Editing a minibinder against a PAS domain-containing protein

The target, a PAS domain-containing protein from Alphaproteobacteria: MMHAHARTLVSYWDSRRRSDAVPARADIAAADLRDLLGNLFMLQRHDSSHHVFRLAGTKLCDLHQRELREQNFLSFWRGYDREHMKLLLESVLANAAPGRGYATAETICGDKIDIEMVFTPLASTAGSVDRILGLYQPLQSAGRFRNRPIIRHDLTRILPPVAKQWTIPATPPPGLPDAANDR

The starting 66-residue minibinder: MSEELKKKKKEIAIELSMKMWSEKNKIYKKFDASDKADNKKIYKAEEELFEKFKKELKEKYKELEE

Structure prediction before any mutation:
């Protein structure tokens, strides 16, 4: 079941489309997403392996206790999860439609927090679909973990754009290993 | 727990997490995650790294509480 913030972002993104084209960044008003802002982030695609943070919400930064701007989002993911996340992000951009993901985040102290993610594509001024407005939503209260930074994520499910929902498969997509049950 | 102890624990956790992120990046510069043999090396190296820093954090917390 989607968190309210995830439903809000998806519905908002869809409401901002122009003639079924993806919204541009200028079509997104921060005031309309006020309750989500701390958990939002913005990625810019440089190539298939580099989706860098241009913006990161304060709650997202607090959970990691590090500067995220200009860092590669794929650095959150390890091993085969990195490849699965890369394919998800590239699918979101190529299909110009939102995707979702689920992960378990782990702090340096071993605490685990379930995370729901949403990835909505945006167009640049030049019209290319190379931005992602994303949500990083803890599913449990995260306040108790502010002094214990998150240091890794284990991907548990991806929901590609306009495709049927699937968990991390036992037989990964071509070129990807099975990562869902390695742990 | 005193405010000073909480602050010291936070500082240590942040320091060690930043070191761990740096070491993780070095692993991915050496190895290709899409290569089967390299992926096995990545998982091993990351698990060793994660356990190293979790252990170091526990040791430093014990030192502060004593």
């Amino acid at each position: 079941m989607m968190h309210a913030h995830a439903r809000t972002l998806v519905s908002y993104w869809d409401s901002r489309r122009r003639s079924d084209a993806v919204p541009a960044r200028a079509d997104i008003a921060a005031a309309d997403l006020r309750d989500l802002l701390g958990n939002l982030f913005m990625l810019q695609r440089h190539d298939s392996s580099h989706h860098v943070f241009r913006l990161a919400g304060t709650k997202l930064c607090d959970l990691h206790q590090r500067e995220l701007r200009e860092q590669n989002f794929l650095s959150f993911w390890r091993g085969y999860d990195r490849e699965h996340m890369k394919l998800l992000l590239e699918s979101v951009l190529a299909n110009a439609a939102p995707g979702r993901g689920y992960a378990t985040a782990e702090t340096i102290c071993g605490d685990k927090i379930d995370i729901e993610m949403v990835f909505t594509p945006l167009a640049s001024t030049a019209g290319s679909v190379d931005r992602i407005l994303g949500l990083y939503q803890p599913l449990q209260s995260a306040g108790r973990f502010r002094n214990r930074p998150i240091i890794r994520h284990d991907l548990t499910r991806i929901l590609p754009p306009v495709a049927k929902q699937w968990t991390i498969p036992a037989t990964p997509p071509p070129g990807l290993p099975d990562a869902a049950n390695d742990r | 727990m005193s405010e000073e102890l909480k602050k010291k624990k936070k500082e240590i956790a942040i320091e060690l997490s930043m070191k761990m992120w740096s070491e993780k990046n070095k692993i991915y510069k050496k190895f290709d995650a899409s290569d089967k043999a390299d992926n096995k090396k990545i998982y091993k190296a990351e698990e060793e790294l994660f356990e190293k820093f979790k252990k170091e954090l526990k040791e430093k917390y014990k030192e502060l509480e004593e």

The binder lays two helices and their connecting loop across a mixed surface. The target offers nonpolar side chains at Ile108, Cys109, Pro149 and Ile151, positive charges at Arg66, Arg78, Arg82 and Arg152, and a negative charge at Glu106. Below, residues numbered up to 61 are the binder's, and higher numbers are the target's.

All structures are predicted, and every outcome comes from comparing computed interface scores, not measurements. Each candidate is made from the best design so far, called the reference.

1. Binder Lys10 touches target Asn147, and Leu57 rests on Ile108 and Cys109. What do Lys10Asp and Leu57Val do together? Result: The candidate is superior by the score and becomes the reference. Asp10 still meets Asn147, while the shorter Val57 reaches only Ile108. These contacts do not explain the gain.

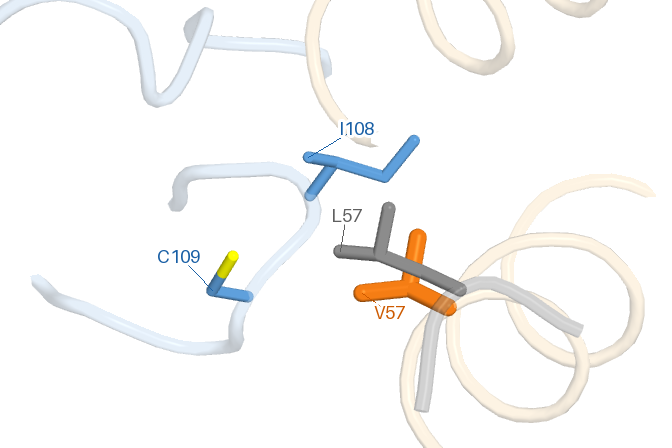
Leu57Val beside target Ile108 and Cys109, with the old side chain gray, the new one orange and target residues blue. In every panel, a dashed line is a polar contact in that particular model; the text follows the consensus of the predictions, so the two can differ.

2. Met20, in the first helix, lies against target Ile151. Does the polar replacement Met20Asn matter? Result: The score is about level, and the reference stays. Asn20 also touches Ile151, so this contact seems not to require methionine.

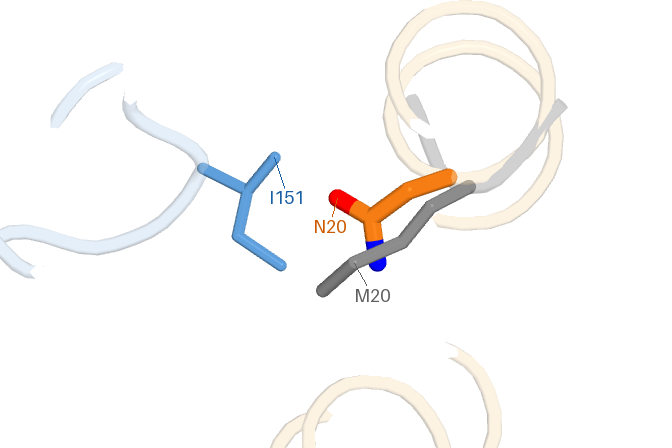
Met20Asn near target Ile151, with the old binder overlaid on the new pose.

3. Binder Trp21 contacts target Arg66, Phe76 and Ile151, while loop residue Asp38 has no steady partner. What follows from Trp21His with Asp38Tyr? Result: By the score this pair is superior, and both edits carry forward. His21 gives up Phe76 and Ile151 but hydrogen-bonds to Arg66, and Tyr38 grazes Arg82. A small polar ring may suit Arg66, though neither edit is tested alone.

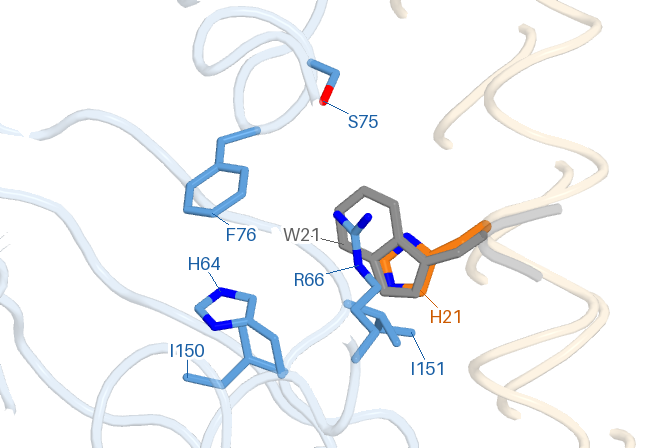
Trp21His among target residues including Arg66, Phe76 and Ile151.

4. Binder Ser17 sits against target Pro149, and Val57 against Ile108. How do Ser17Asn and Val57Glu fare? Result: The candidate is far inferior by the score and cannot be placed reliably on the target. Crowding at Pro149 or a charge beside nonpolar Ile108 could be responsible.

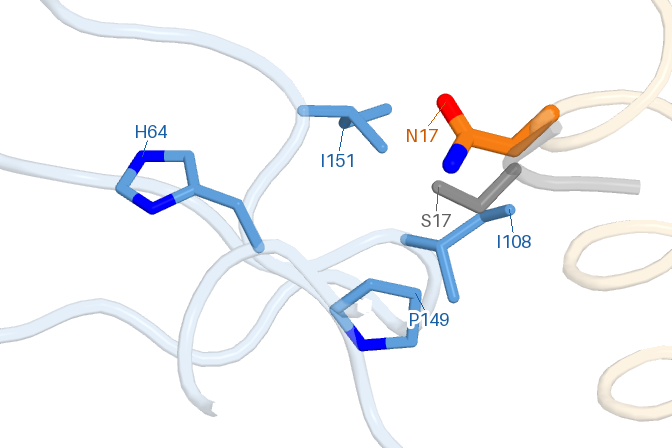
Ser17Asn with target His64, Ile108, Pro149 and Ile151.

5. In the second helix, Tyr43 leans on target Arg78 and Tyr61 on Cys109. What happens with Tyr43Asn and Tyr61Gly? Result: The score rates this far inferior, and no trustworthy binding arrangement emerges. Removing both rings probably costs packing, and glycine may loosen the helix.

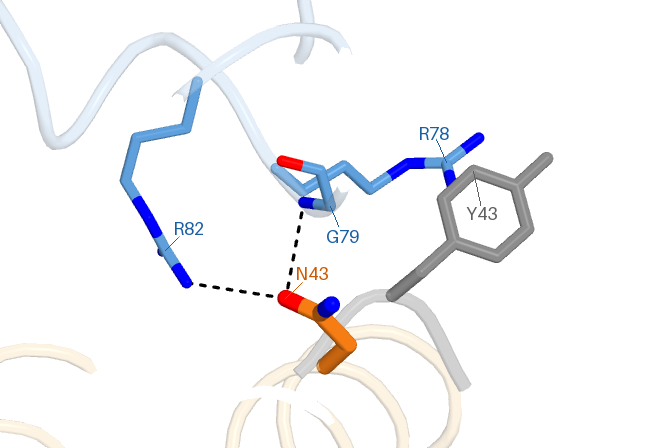
Tyr43Asn near target Arg78, Gly79 and Arg82.

6. Loop residue Lys36 makes no lasting target contact. Does Lys36Tyr change anything? Result: Superior by the score, this becomes the reference. Tyr36 settles against target Arg82 and the binder shifts, bringing Tyr38 onto Tyr80 and Glu83, and Tyr43 onto Gly79. An aromatic face plausibly suits the arginine better than another positive charge does.

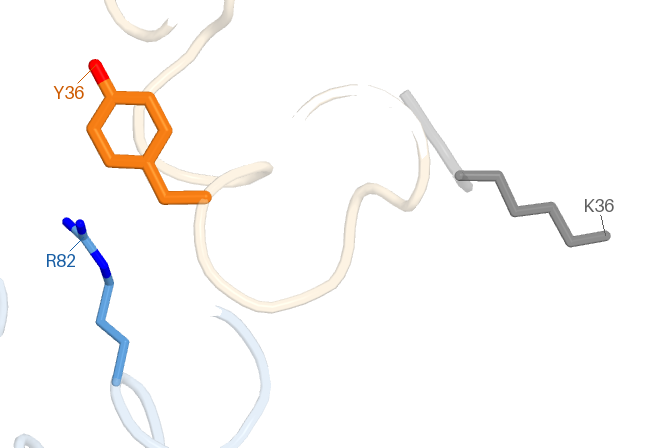
Lys36Tyr beside target Arg82, with the old binder overlaid on the new pose.

7. Binder Met20 meets target Ile151, while Tyr28 only brushes Arg78 and Arg82. What of the bulkier Met20Phe and Tyr28Trp? Result: They are inferior by the score. Phe20 keeps Ile151 and Trp28 rests on Arg82, but His21 loses its hydrogen bond to Arg66, and Lys24 comes near the like-charged Arg82. The added bulk may disturb neighbouring interactions.

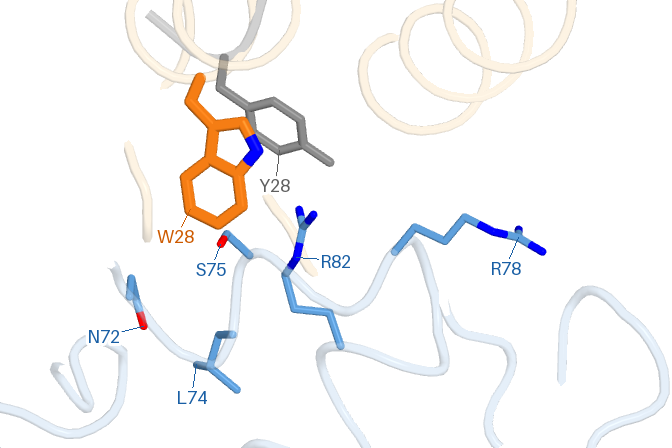
Tyr28Trp near target Ser75, Arg78 and Arg82.

8. Binder Asp10 now hydrogen-bonds to target Asn147, and Phe50 lies across Glu106, Ile151 and Arg152. Where do Asp10Trp and Phe50His lead? Result: The design is far inferior by the score. Trp10 touches Asn147 without the hydrogen bond, and His50 loses Glu106. A smaller, polar ring may cover this patch poorly, although either edit could contribute.

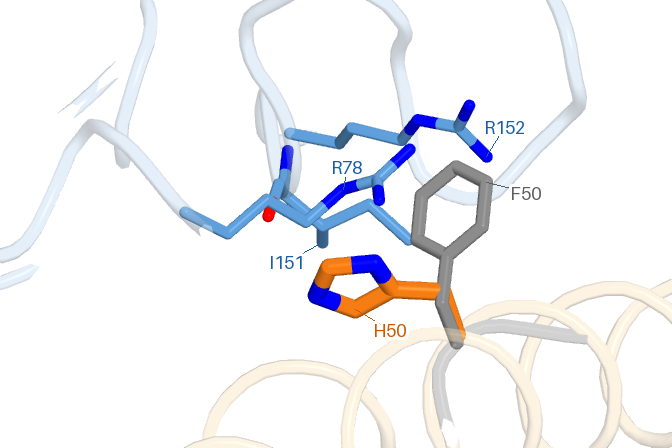
Phe50His with target Arg78, Ile151 and Arg152, the old binder overlaid on the new pose.

9. Binder Glu46 touches target Arg78, and Glu47 forms salt bridges with Arg78 and Arg152. How do Glu46His and Glu47Gln compare? Result: By the score they are far inferior. His46 still touches Arg78, but Gln47 offers only a hydrogen bond to Arg152. Losing negative charge opposite these arginines is the likely cost.

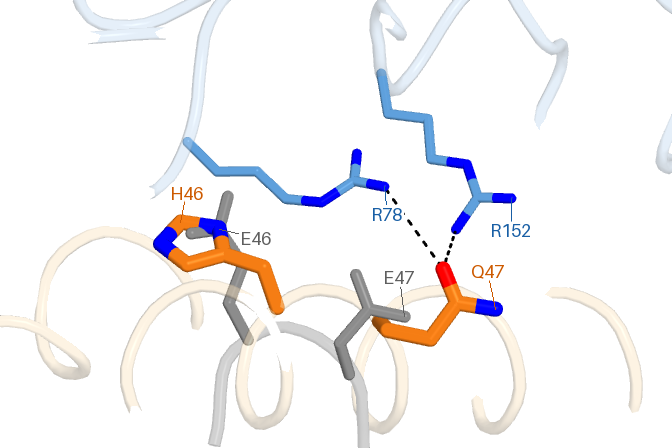
Glu46His and Glu47Gln facing target Arg78 and Arg152.

10. Loop residue Ala37 skims target Gly79, Tyr80 and Glu83, and Tyr61 contacts Cys109. What comes of Ala37Gly with Tyr61Trp? Result: The pair proves inferior by the score, even though Trp61 adds contact with Arg148 and Asp10 gains a salt bridge to it. Gly37 skims only Glu83, and a more flexible loop may outweigh those additions.

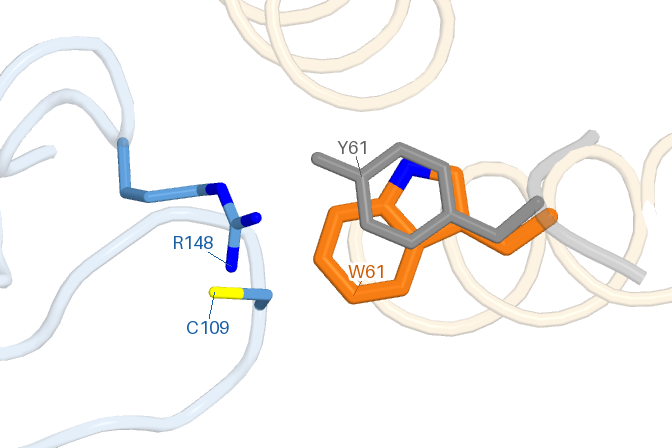
Tyr61Trp beside target Cys109 and Arg148.

11. Binder Ile14 fits against target Gln65 and Pro149, while Ala37 lightly touches Gly79, Tyr80 and Glu83. What if Ile14Phe accompanies Ala37Gly? Result: This is far inferior by the score. Phe14 loses Pro149, the binder shifts, and Tyr43 and Glu46 come off Arg78. The ring may fit badly in isoleucine's space, with the glycine possibly adding to the loss.

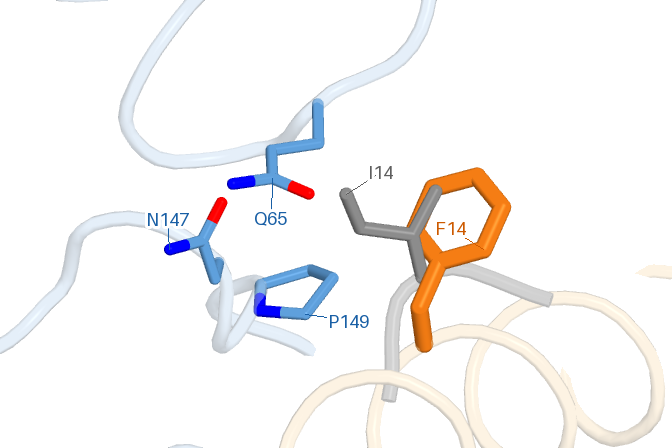
Ile14Phe with target Gln65, Asn147 and Pro149.

12. Binder Asp10 hydrogen-bonds to target Asn147. What does restoring the starting residue, Asp10Lys, do? Result: The score is essentially unchanged, so Asp10 stays. Lys10 touches Asn147 without the hydrogen bond, which therefore seems dispensable. This hints that the partner edits mattered more in candidates 1 and 8.

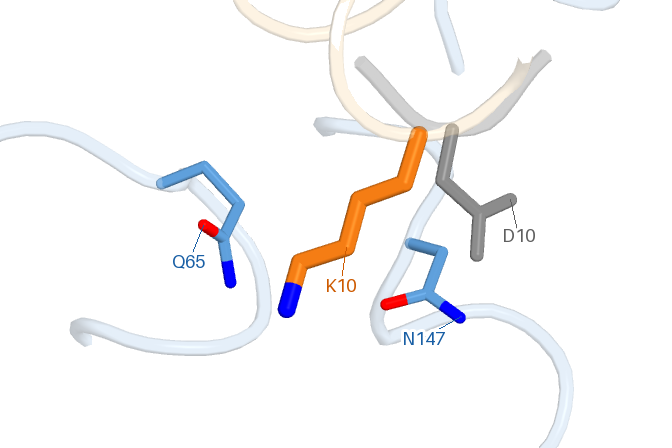
Asp10Lys near target Gln65 and Asn147.

13. Binder Ile14 contacts target Gln65 and Pro149, and Glu47 pairs with Arg78 and Arg152. How does the design respond to Ile14Glu and Glu47Thr? Result: It comes out far inferior by the score. Glu14 scarcely reaches its neighbours, and Thr47 only grazes Arg78. Lost nonpolar packing and lost salt bridges may both count.

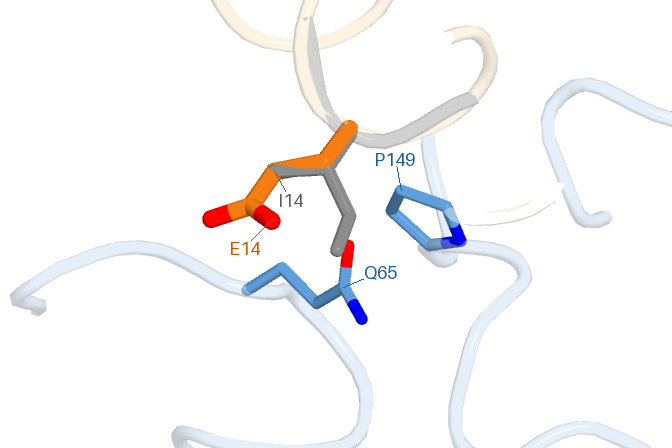
Ile14Glu beside target Gln65 and Pro149, with the old binder overlaid on the new pose.

14. Binder Tyr36 rests on target Arg82, and Glu46 on Arg78. Do the conservative edits Tyr36Phe and Glu46Asp register? Result: The score finds them inferior. Both contacts persist, but Lys24 loses its hydrogen bond to the backbone of target Ser75. The missing hydroxyl or the shorter acid may subtly alter the fit.

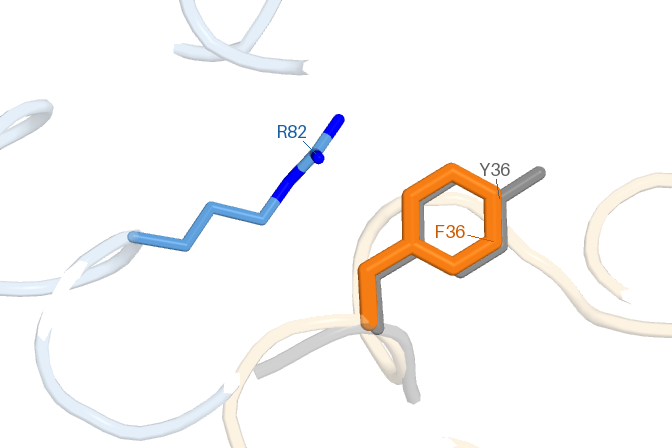
Tyr36Phe beside target Arg82.

15. Binder Asp10 hydrogen-bonds to target Asn147, and Glu46 lies along Arg78. What about Asp10Glu with Glu46Ala? Result: The candidate is far inferior by the score. Glu10 preserves the interactions with Asn147, whereas Ala46 has no steady partner. That points to position 46, without isolating it.

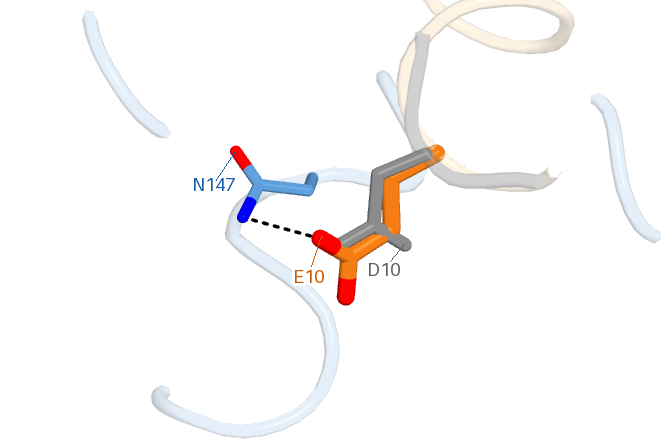
Asp10Glu beside target Asn147.

16. Binder Ala37 makes glancing contact with target Gly79, Tyr80 and Glu83. What does Ala37Lys bring? Result: It is inferior by the score. Lys37 finds no stable contact, and Tyr36 comes away from Arg82. Together with the glycine candidates, this suggests that alanine helps position the loop.

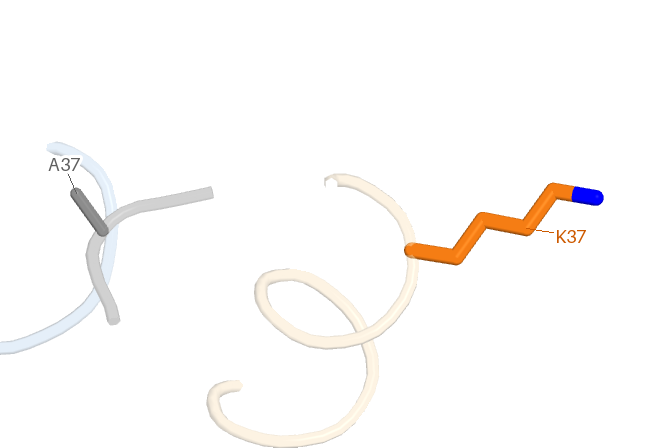
Ala37Lys, with the old binder overlaid on the new pose and no target residue near enough to draw.

17. Phe53, within the second helix, just reaches target Ile108. What is the effect of Phe53Pro? Result: By the score it is far inferior. Pro53 sits against Ile108, but Tyr38 loses Glu83 and Tyr43 loses Arg78. Proline lacks the backbone hydrogen that a helix uses for bonding, so distortion probably spreads along the interface.

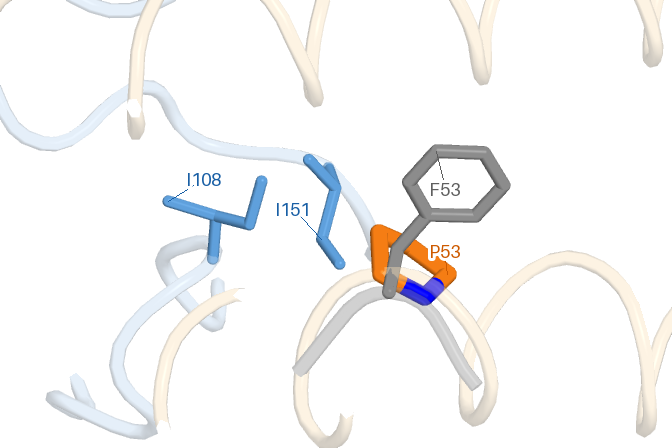
Phe53Pro near target Ile108 and Ile151.

The best design is candidate 6, carrying Lys10Asp, Trp21His, Lys36Tyr, Asp38Tyr and Leu57Val. It is far superior to the start by the score, and its interface is predicted with confidence.

Its sequence: MSEELKKKKDEIAIELSMKMHSEKNKIYKKFDASDYAYNKKIYKAEEELFEKFKKEVKEKYKELEE

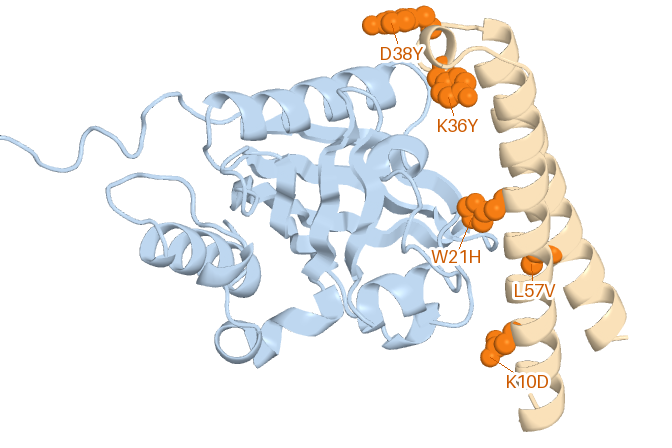
The final complex, with the target pale blue, the binder pale orange and side chains that differ from the start as orange spheres.

What, then, does this target want? The predictions favor glutamates at binder positions 46 and 47, facing target Arg78 and, for Glu47, Arg152. They favor nonpolar side chains of suitable size: Ile14 against Pro149, Phe50 over Ile151 and Val57 on Ile108. His21 supplies a hydrogen bond to Arg66, and Tyr43 and Tyr61 lay rings against Arg78 and Cys109. Most of these preferences are inferred from paired edits.

The clearest single gain is tyrosine at loop position 36, against target Arg82, in a loop that also holds Ala37 and Tyr38. Position 10 accepts aspartate or lysine, and position 20 methionine or asparagine. The predictions disfavor proline within the second helix, lysine at 37, and designs that remove the acids facing the arginines or put charge on the nonpolar contacts at 14 and 57.